Researcher: Which surface of the target does this antibody cover?

Modeller: A patch of helices and loops on bacterial 3-hydroxybutyryl-CoA dehydrogenase, where a stretch with glutamates and exposed backbone lies beside a helix rich in lysine and arginine.

Researcher: The target sequence is MPLVEVVRGEQTSDETFETAHRLVKEFNKTAISVEDAPLFAVNRILVPMINEAVFVLGEGIASAEDIDEGMKLGASHPIGPLALADLIGLDTTLLVIETLYTETNDSKYRPAPLLKKYVRAGRLKRKTGEGFYSYK

The starting antibody Fv is VH: QVQLVQSGAEVKKPGASVKVSCKASGYTSDNSLINWVRQAPGQGLEWMGDIILKFGIPQYDKKFQGRVTMTRDTSISTAYMELSRLRSDDTAVYYCARLVSDKKGNDRGEVWGQGTTVTVSS VL: DIQMTQSPSFLSASVGDRVTITCRASQGSSDDLAWYQQKPEKAPKRLIYAASNLVSGVPSRFSGSGSGTEFTLTISSLQPEDFATYYCQQEYYDTWTFGQGTKLEIK

Computed backbone of the complex, before any changes:
Amino acid sequence: MPLVEVVRGEQTSDETFETAHRLVKEFNKTAISVEDAPLFAVNRILVPMINEAVFVLGEGIASAEDIDEGMKLGASHPIGPLALADLIGLDTTLLVIETLYTETNDSKYRPAPLLKKYVRAGRLKRKTGEGFYSYK
Amino acid sequence: QVQLVQSGAEVKKPGASVKVSCKASGYTSDNSLINWVRQAPGQGLEWMGDIILKFGIPQYDKKFQGRVTMTRDTSISTAYMELSRLRSDDTAVYYCARLVSDKKGNDRGEVWGQGTTVTVSS
Amino acid sequence: DIQMTQSPSFLSASVGDRVTITCRASQGSSDDLAWYQQKPEKAPKRLIYAASNLVSGVPSRFSGSGSGTEFTLTISSLQPEDFATYYCQQEYYDTWTFGQGTKLEIK
Repeated sequence: MPLVEVVRGEQTSDETFETAHRLVKEFNKTAISVEDAPLFAVNRILVPMINEAVFVLGEGIASAEDIDEGMKLGASHPIGPLALADLIGLDTTLLVIETLYTETNDSKYRPAPLLKKYVRAGRLKRKTGEGFYSYK
Repeated sequence: QVQLVQSGAEVKKPGASVKVSCKASGYTSDNSLINWVRQAPGQGLEWMGDIILKFGIPQYDKKFQGRVTMTRDTSISTAYMELSRLRSDDTAVYYCARLVSDKKGNDRGEVWGQGTTVTVSS
Repeated sequence: DIQMTQSPSFLSASVGDRVTITCRASQGSSDDLAWYQQKPEKAPKRLIYAASNLVSGVPSRFSGSGSGTEFTLTISSLQPEDFATYYCQQEYYDTWTFGQGTKLEIK
């Protein structure tokens, strides 16, 4: 992914922050600016979306394939949320949503039960051959 | 919308086994969890375990480990719970449960089977 | 293992009363506390999830609160159809643990 999140802490000078942005652009990457908060902006959005896709799956609304195809075609996503979870790792995804839930105490970040079960069952990621999908 | 229909009541002798079925009516995905819960007469609810339907991977509560087997047949949308070496204190109503969406698609509802009474008596 | 203890085990009340049922976890809860209602010879029905969120269609006289090890279910004005047994249920990691139940009877 050609994206770098440049994090501003309270003690980061404007000059240091601008220099980091310039360097990222010199390495032909895209920079965005974020404050130092629970998860950075991209993961703060993508991980809850994945968690909701797992709720949709566990509630029997659609198959993993149909959820992912629906998001690719309906929202022009380059990868569906369940395939993205397999790429990131289901254990990593679970840790992130658990962190959001604990730090915010907001039920919209409640981890999906099926996500916890997949992790317990050892179906973790594409690199290990299986997550929501099976890989060769 | 989705209903869980369980097999009929069973009367068994100590030492036997019982296999309870839980069939999802209507068209459903095979990717859910099925939880199994029992309730002895006049007693509270007791979780027995669950199964990931798609892969047939169960988890059992320690109390039942070694006596319970949870399986499924995805071709007929049916989960099974088998309890072996029955004792009189296994007399209970056995329930299956799963998550569903409500009709509006926004609510994290739960559907339960009607229950299966298993009576163990000599 | 986590244990869930409800109090009281038995409660007698009149229509219109405010009732409160308490559920205490033996150790710090990880995330999800639910409340269930069960009427005789029926399957349980979930009323509340994540401690305080009403399931759709549950009357607003039901409310839940609490965190950590102590949780409450409140019925603000008891109705005749509320006479039932109530269970708390904790999802500790990926297992379910129920409280022993509270039977609510009409006085």

Modeller: All structures and outcomes here are computed, with no experimental confirmation. Numbering runs sequentially along each chain. Each trial is compared with the parent sequence, the best design so far, and only improvements carry forward.

Researcher: Heavy-chain Gln59 grazes target Lys117 and Arg120. What happens to predicted affinity on changing glutamine 59 to glutamate?

Modeller: It falls, and the variant has no reliable pose. An acid near two basic residues looks sensible, so the contacts don't explain this.

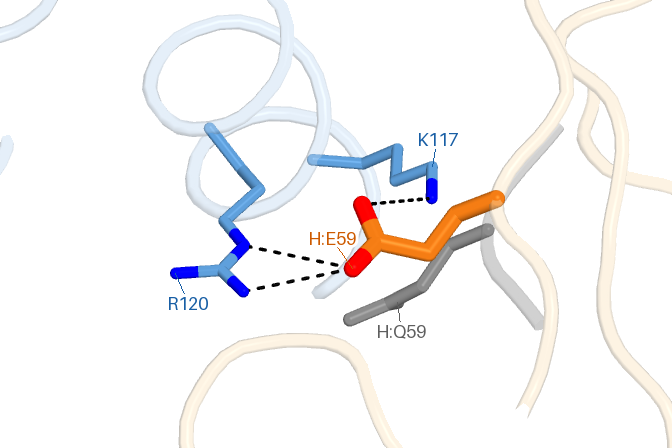
Heavy-chain glutamine 59 to glutamate, with the old side chain gray, the new one orange, and target Lys117 and Arg120 blue. Dashes in these pictures mark polar contacts in a single prediction; only those that persist from model to model count as bonds in the text.

Researcher: Heavy-chain Ser32 hydrogen-bonds to the backbone of target Gly58. Does serine 32 to leucine make a stronger or weaker binder?

Modeller: Weaker, by prediction. The pose is uncertain, but leucine may be too bulky so near the target backbone.

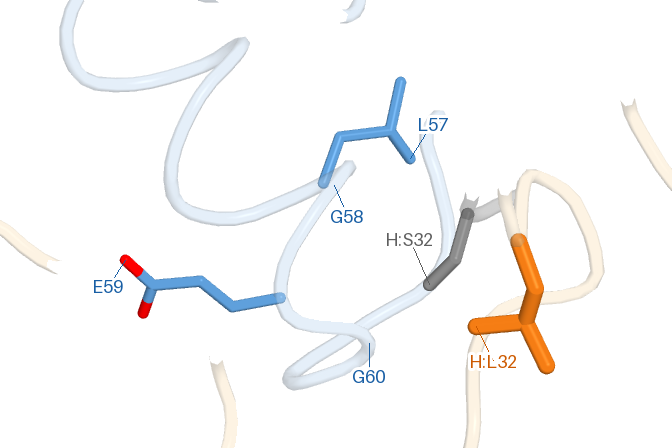
Heavy-chain serine 32 to leucine, beside target Leu57 through Gly60.

Researcher: Heavy-chain Asp50 forms a salt bridge with target Lys117. Heavy-chain Arg108 pairs with target Glu52, touches target Phe55 and lies near target Arg110. Tighter or looser after aspartate 50 to threonine plus arginine 108 to lysine?

Modeller: Much looser binding is predicted, with no dependable pose. Disrupted charge pairing is plausible, though neither change can be blamed alone.

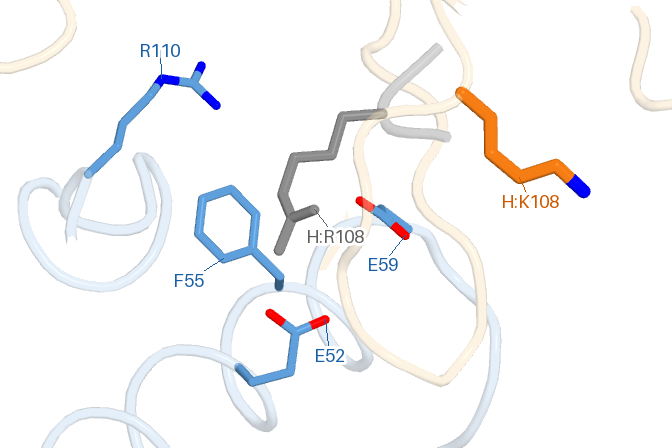
Heavy-chain arginine 108 to lysine, overlaid on the parent pose, with target Glu52, Phe55 and Arg110.

Researcher: Heavy-chain Arg98 just reaches target Gly58, Glu59 and Gly60. How would arginine 98 to serine affect engagement?

Modeller: It weakens modelled engagement and leaves the placement unclear. Arginine may support its own loop or offer reach that serine lacks.

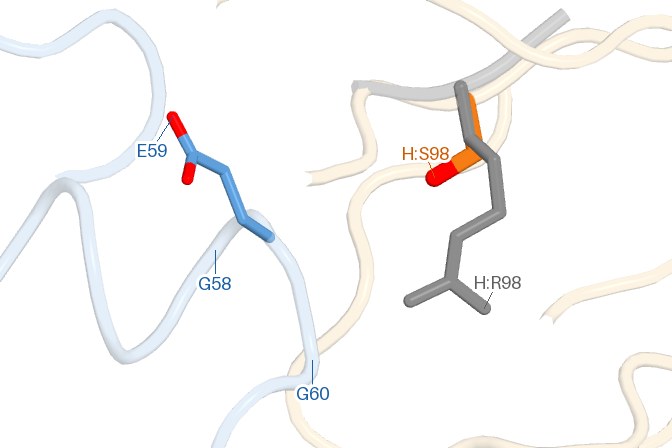
Heavy-chain arginine 98 to serine, near target Gly58, Glu59 and Gly60.

Researcher: Heavy-chain Phe55 rests against target Tyr118 and Arg123. Would one anticipate better or poorer binding from phenylalanine 55 to aspartate?

Modeller: Far poorer binding is anticipated. No trustworthy pose emerges, but a short, charged side chain probably cannot replace the nonpolar packing, even beside an arginine.

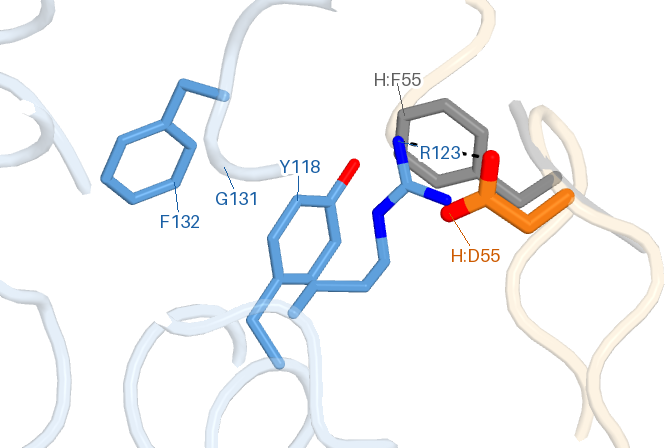
Heavy-chain phenylalanine 55 to aspartate, with target Tyr118 and Arg123.

Researcher: Heavy-chain Asn31 lies against target Leu57. What does asparagine 31 to isoleucine do to affinity?

Modeller: Predicted affinity falls sharply, and the pose is unresolved. A leucine neighbour doesn't explain that; perhaps the loop tolerates a branched side chain poorly.

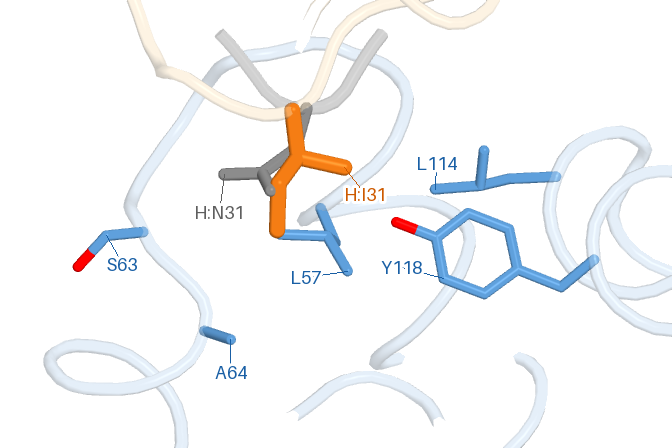
Heavy-chain asparagine 31 to isoleucine, near target Leu57, Ser63 and Ala64.

Researcher: Light-chain Asp31 and Asp94 hydrogen-bond through their backbones to target Tyr101 and Lys117, respectively. Asp94 also forms salt bridges with target Lys117 and Arg120. Stronger or weaker with aspartate 31 to asparagine plus aspartate 94 to glutamine?

Modeller: Stronger, as computed, and both enter the parent sequence. The backbone bonds persist. Light-chain Asn31 adds a hydrogen bond to target Asn105, while Gln94 gives up the salt bridges and lies along target Lys116, Lys117 and Arg120. Heavy-chain Gln59 and Arg98 also gain hydrogen bonds. Either change, or both, could be responsible.

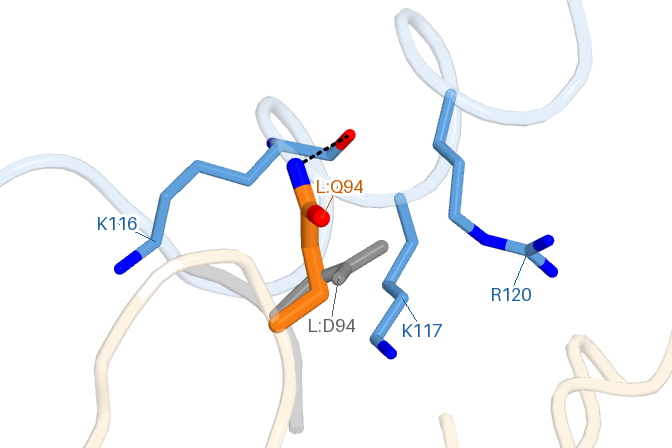
Light-chain aspartate 94 to glutamine, with target Lys116, Lys117 and Arg120.

Researcher: Back to heavy-chain Ser32 and its bond to target Gly58. Tighter or looser after serine 32 to glycine?

Modeller: Tighter in the prediction, so glycine stays. It only brushes the target, while heavy-chain Arg98 shifts its hydrogen bond from the backbone of target Glu59 to that of Gly58. Light-chain Asn31 loses its bond to target Tyr101. Considering the leucine result, room seems more valuable here than serine's hydroxyl.

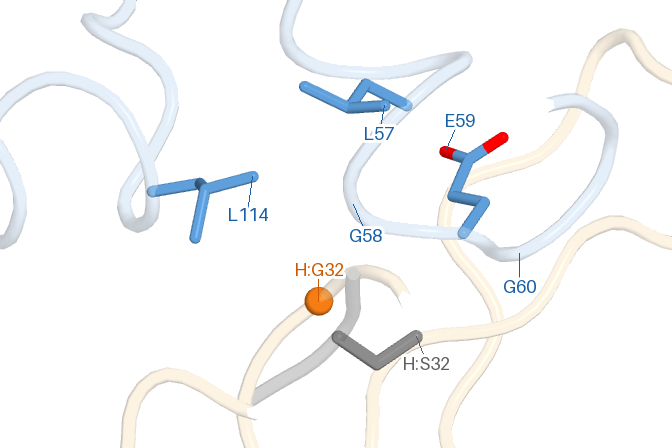
Heavy-chain serine 32 to glycine, beside target Leu57, Gly58 and Leu114.

Researcher: How would heavy-chain phenylalanine 55 to leucine, at the contact with target Tyr118 and Arg123, alter engagement?

Modeller: It strengthens predicted engagement and is kept. Leucine holds both contacts. Heavy-chain Ser29 gains a hydrogen bond to the backbone of target Gly60, and light-chain Asn31 regains target Tyr101, though heavy-chain Ile57 loses touch with target Arg123. A smaller hydrophobe may let the antibody seat better.

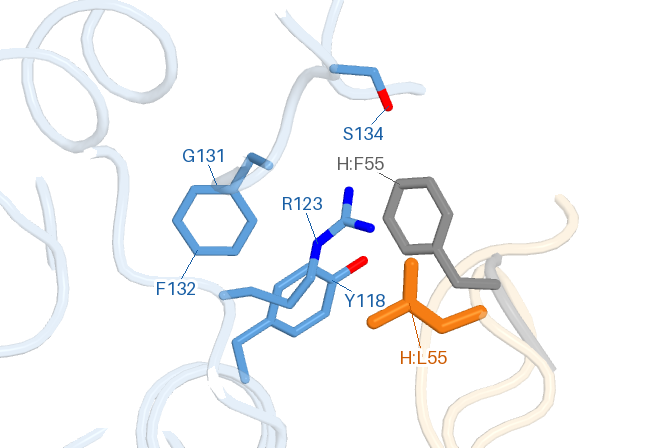
Heavy-chain phenylalanine 55 to leucine, with target Tyr118 and Arg123.

Researcher: Heavy-chain Arg108 now pairs with target Glu52 and Glu59 and leans on target Phe55. Would one anticipate better or poorer binding from arginine 108 to histidine?

Modeller: Comparable binding is anticipated, so arginine remains. Histidine loses the salt bridges but still meets target Phe55, and its backbone hydrogen-bonds to target Glu59. Heavy-chain Leu99 also reaches target Pro113. These gains may offset the loss.

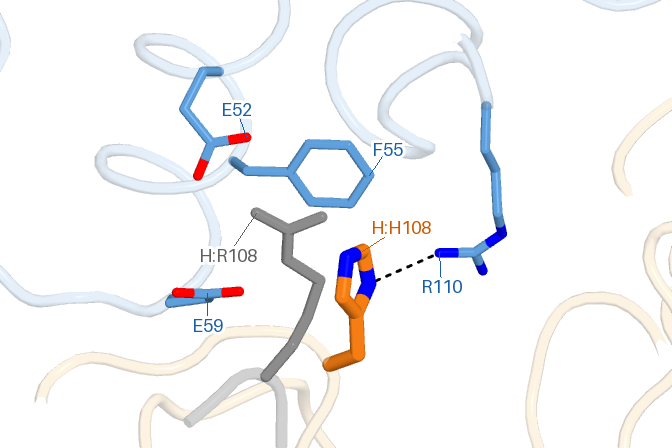
Heavy-chain arginine 108 to histidine, with target Glu52, Phe55 and Glu59.

Researcher: Heavy-chain Leu33 nestles against target Pro113, Leu114 and Lys117. How does affinity respond to leucine 33 to tryptophan?

Modeller: Predicted affinity drops steeply. Tryptophan touches the same residues, but heavy-chain Ser29 loses its bonds to target Gly60, and heavy-chain Asp50 its packing against target Lys117. Despite a new salt bridge elsewhere, the large ring probably wedges its neighbours away.

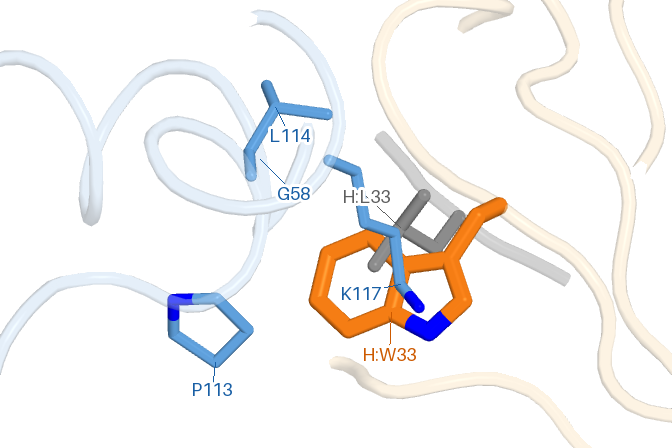
Heavy-chain leucine 33 to tryptophan, with target Pro113, Leu114 and Lys117.

Researcher: Heavy-chain Asn31 contacts target Leu57, and the adjacent Gly32 skims target Leu57, Gly58 and Leu114. Stronger or weaker with asparagine 31 to glutamine plus glycine 32 to alanine?

Modeller: Weaker, as modelled. Glutamine still meets target Leu57, but heavy-chain Ser29 and Arg98 lose side-chain bonds to the target backbone. Added bulk at either position could be the cause.

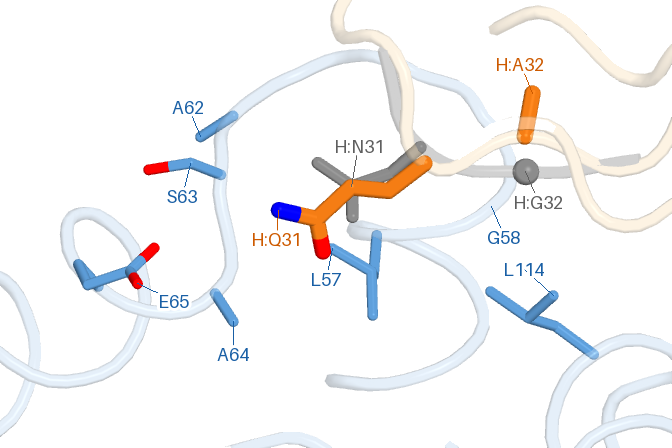
Heavy-chain asparagine 31 to glutamine and glycine 32 to alanine, near target Leu57 and Gly58.

Researcher: Heavy-chain Asp50 both presses against target Lys117 and pairs with its charge. Tighter or looser after aspartate 50 to tyrosine?

Modeller: Far looser, by prediction, without a credible pose. As with the threonine variant, losing the acid may leave that lysine short of a partner, and the ring could add crowding.

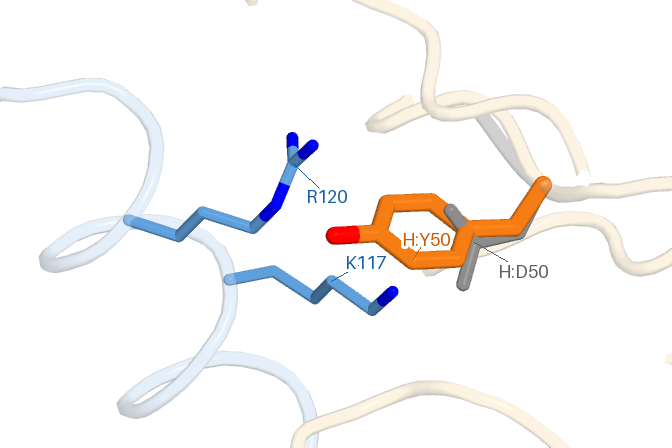
Heavy-chain aspartate 50 to tyrosine, overlaid on the parent pose, with target Lys117 and Arg120.

Researcher: Heavy-chain Ile57 sits on target Ala121. What would isoleucine 57 to tryptophan do to engagement?

Modeller: It weakens computed engagement. Tryptophan keeps that contact and adds target Arg120, so the contacts offer no explanation.

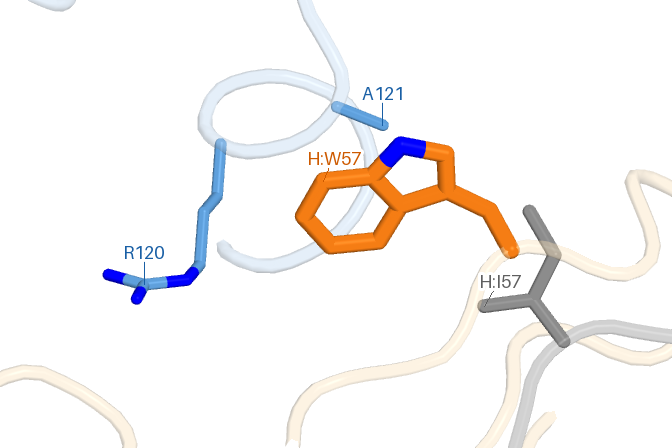
Heavy-chain isoleucine 57 to tryptophan, with target Arg120 and Ala121.

Researcher: Heavy-chain Arg98 now hydrogen-bonds to the backbone of target Gly58. Would one anticipate better or poorer binding from arginine 98 to histidine?

Modeller: Much poorer binding is anticipated. Histidine makes only glancing contact, and heavy-chain Ser29 loses a bond to target Gly60, although heavy-chain Tyr27 now touches that glycine. Like serine, histidine seems too short to stand in for arginine.

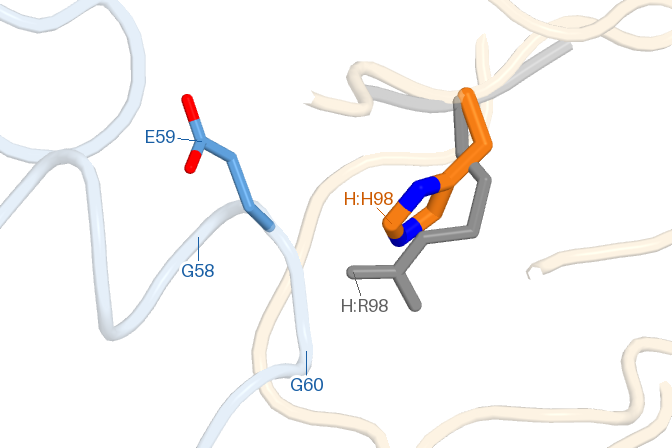
Heavy-chain arginine 98 to histidine, near target Gly58, Glu59 and Gly60.

Researcher: Which design comes out best overall?

Modeller: The one with heavy-chain Gly32 and Leu55 and light-chain Asn31 and Gln94. Its interface is confidently modelled, and its predicted binding is far better than the starting design's.

Its sequence is VH: QVQLVQSGAEVKKPGASVKVSCKASGYTSDNGLINWVRQAPGQGLEWMGDIILKLGIPQYDKKFQGRVTMTRDTSISTAYMELSRLRSDDTAVYYCARLVSDKKGNDRGEVWGQGTTVTVSS VL: DIQMTQSPSFLSASVGDRVTITCRASQGSSNDLAWYQQKPEKAPKRLIYAASNLVSGVPSRFSGSGSGTEFTLTISSLQPEDFATYYCQQEYYQTWTFGQGTKLEIK

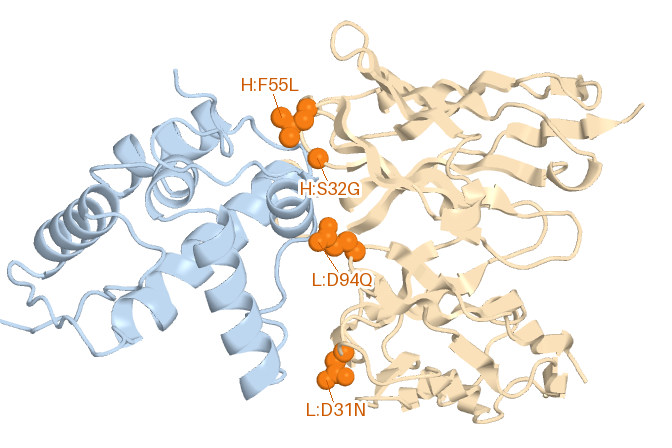
The final complex, with the target pale blue, the binder pale orange, and side chains differing from the start as orange spheres.

Researcher: What does this target want from a binder?

Modeller: Along the target's basic helix, the predictions favor an acid at heavy-chain 50 for target Lys117, and medium-sized aliphatic side chains at heavy-chain 33, 55 and 57. Around target Leu57 through Gly60, they favor heavy-chain Asn31 and Gly32, with heavy-chain Ser29 and the long Arg98 bonding to the target backbone. Heavy-chain 108 accepts arginine or histidine against target Phe55.

Neutral amides are favored as a pair at light-chain 31 and 94, while light-chain Asp32 and Glu91, never varied, form salt bridges with target Arg110 and Lys116. The predictions discourage large aromatics at heavy-chain 33, 50 and 57, extra bulk around heavy-chain 31 and 32, and adding acids at heavy-chain 55 or 59 merely because positive charges lie nearby.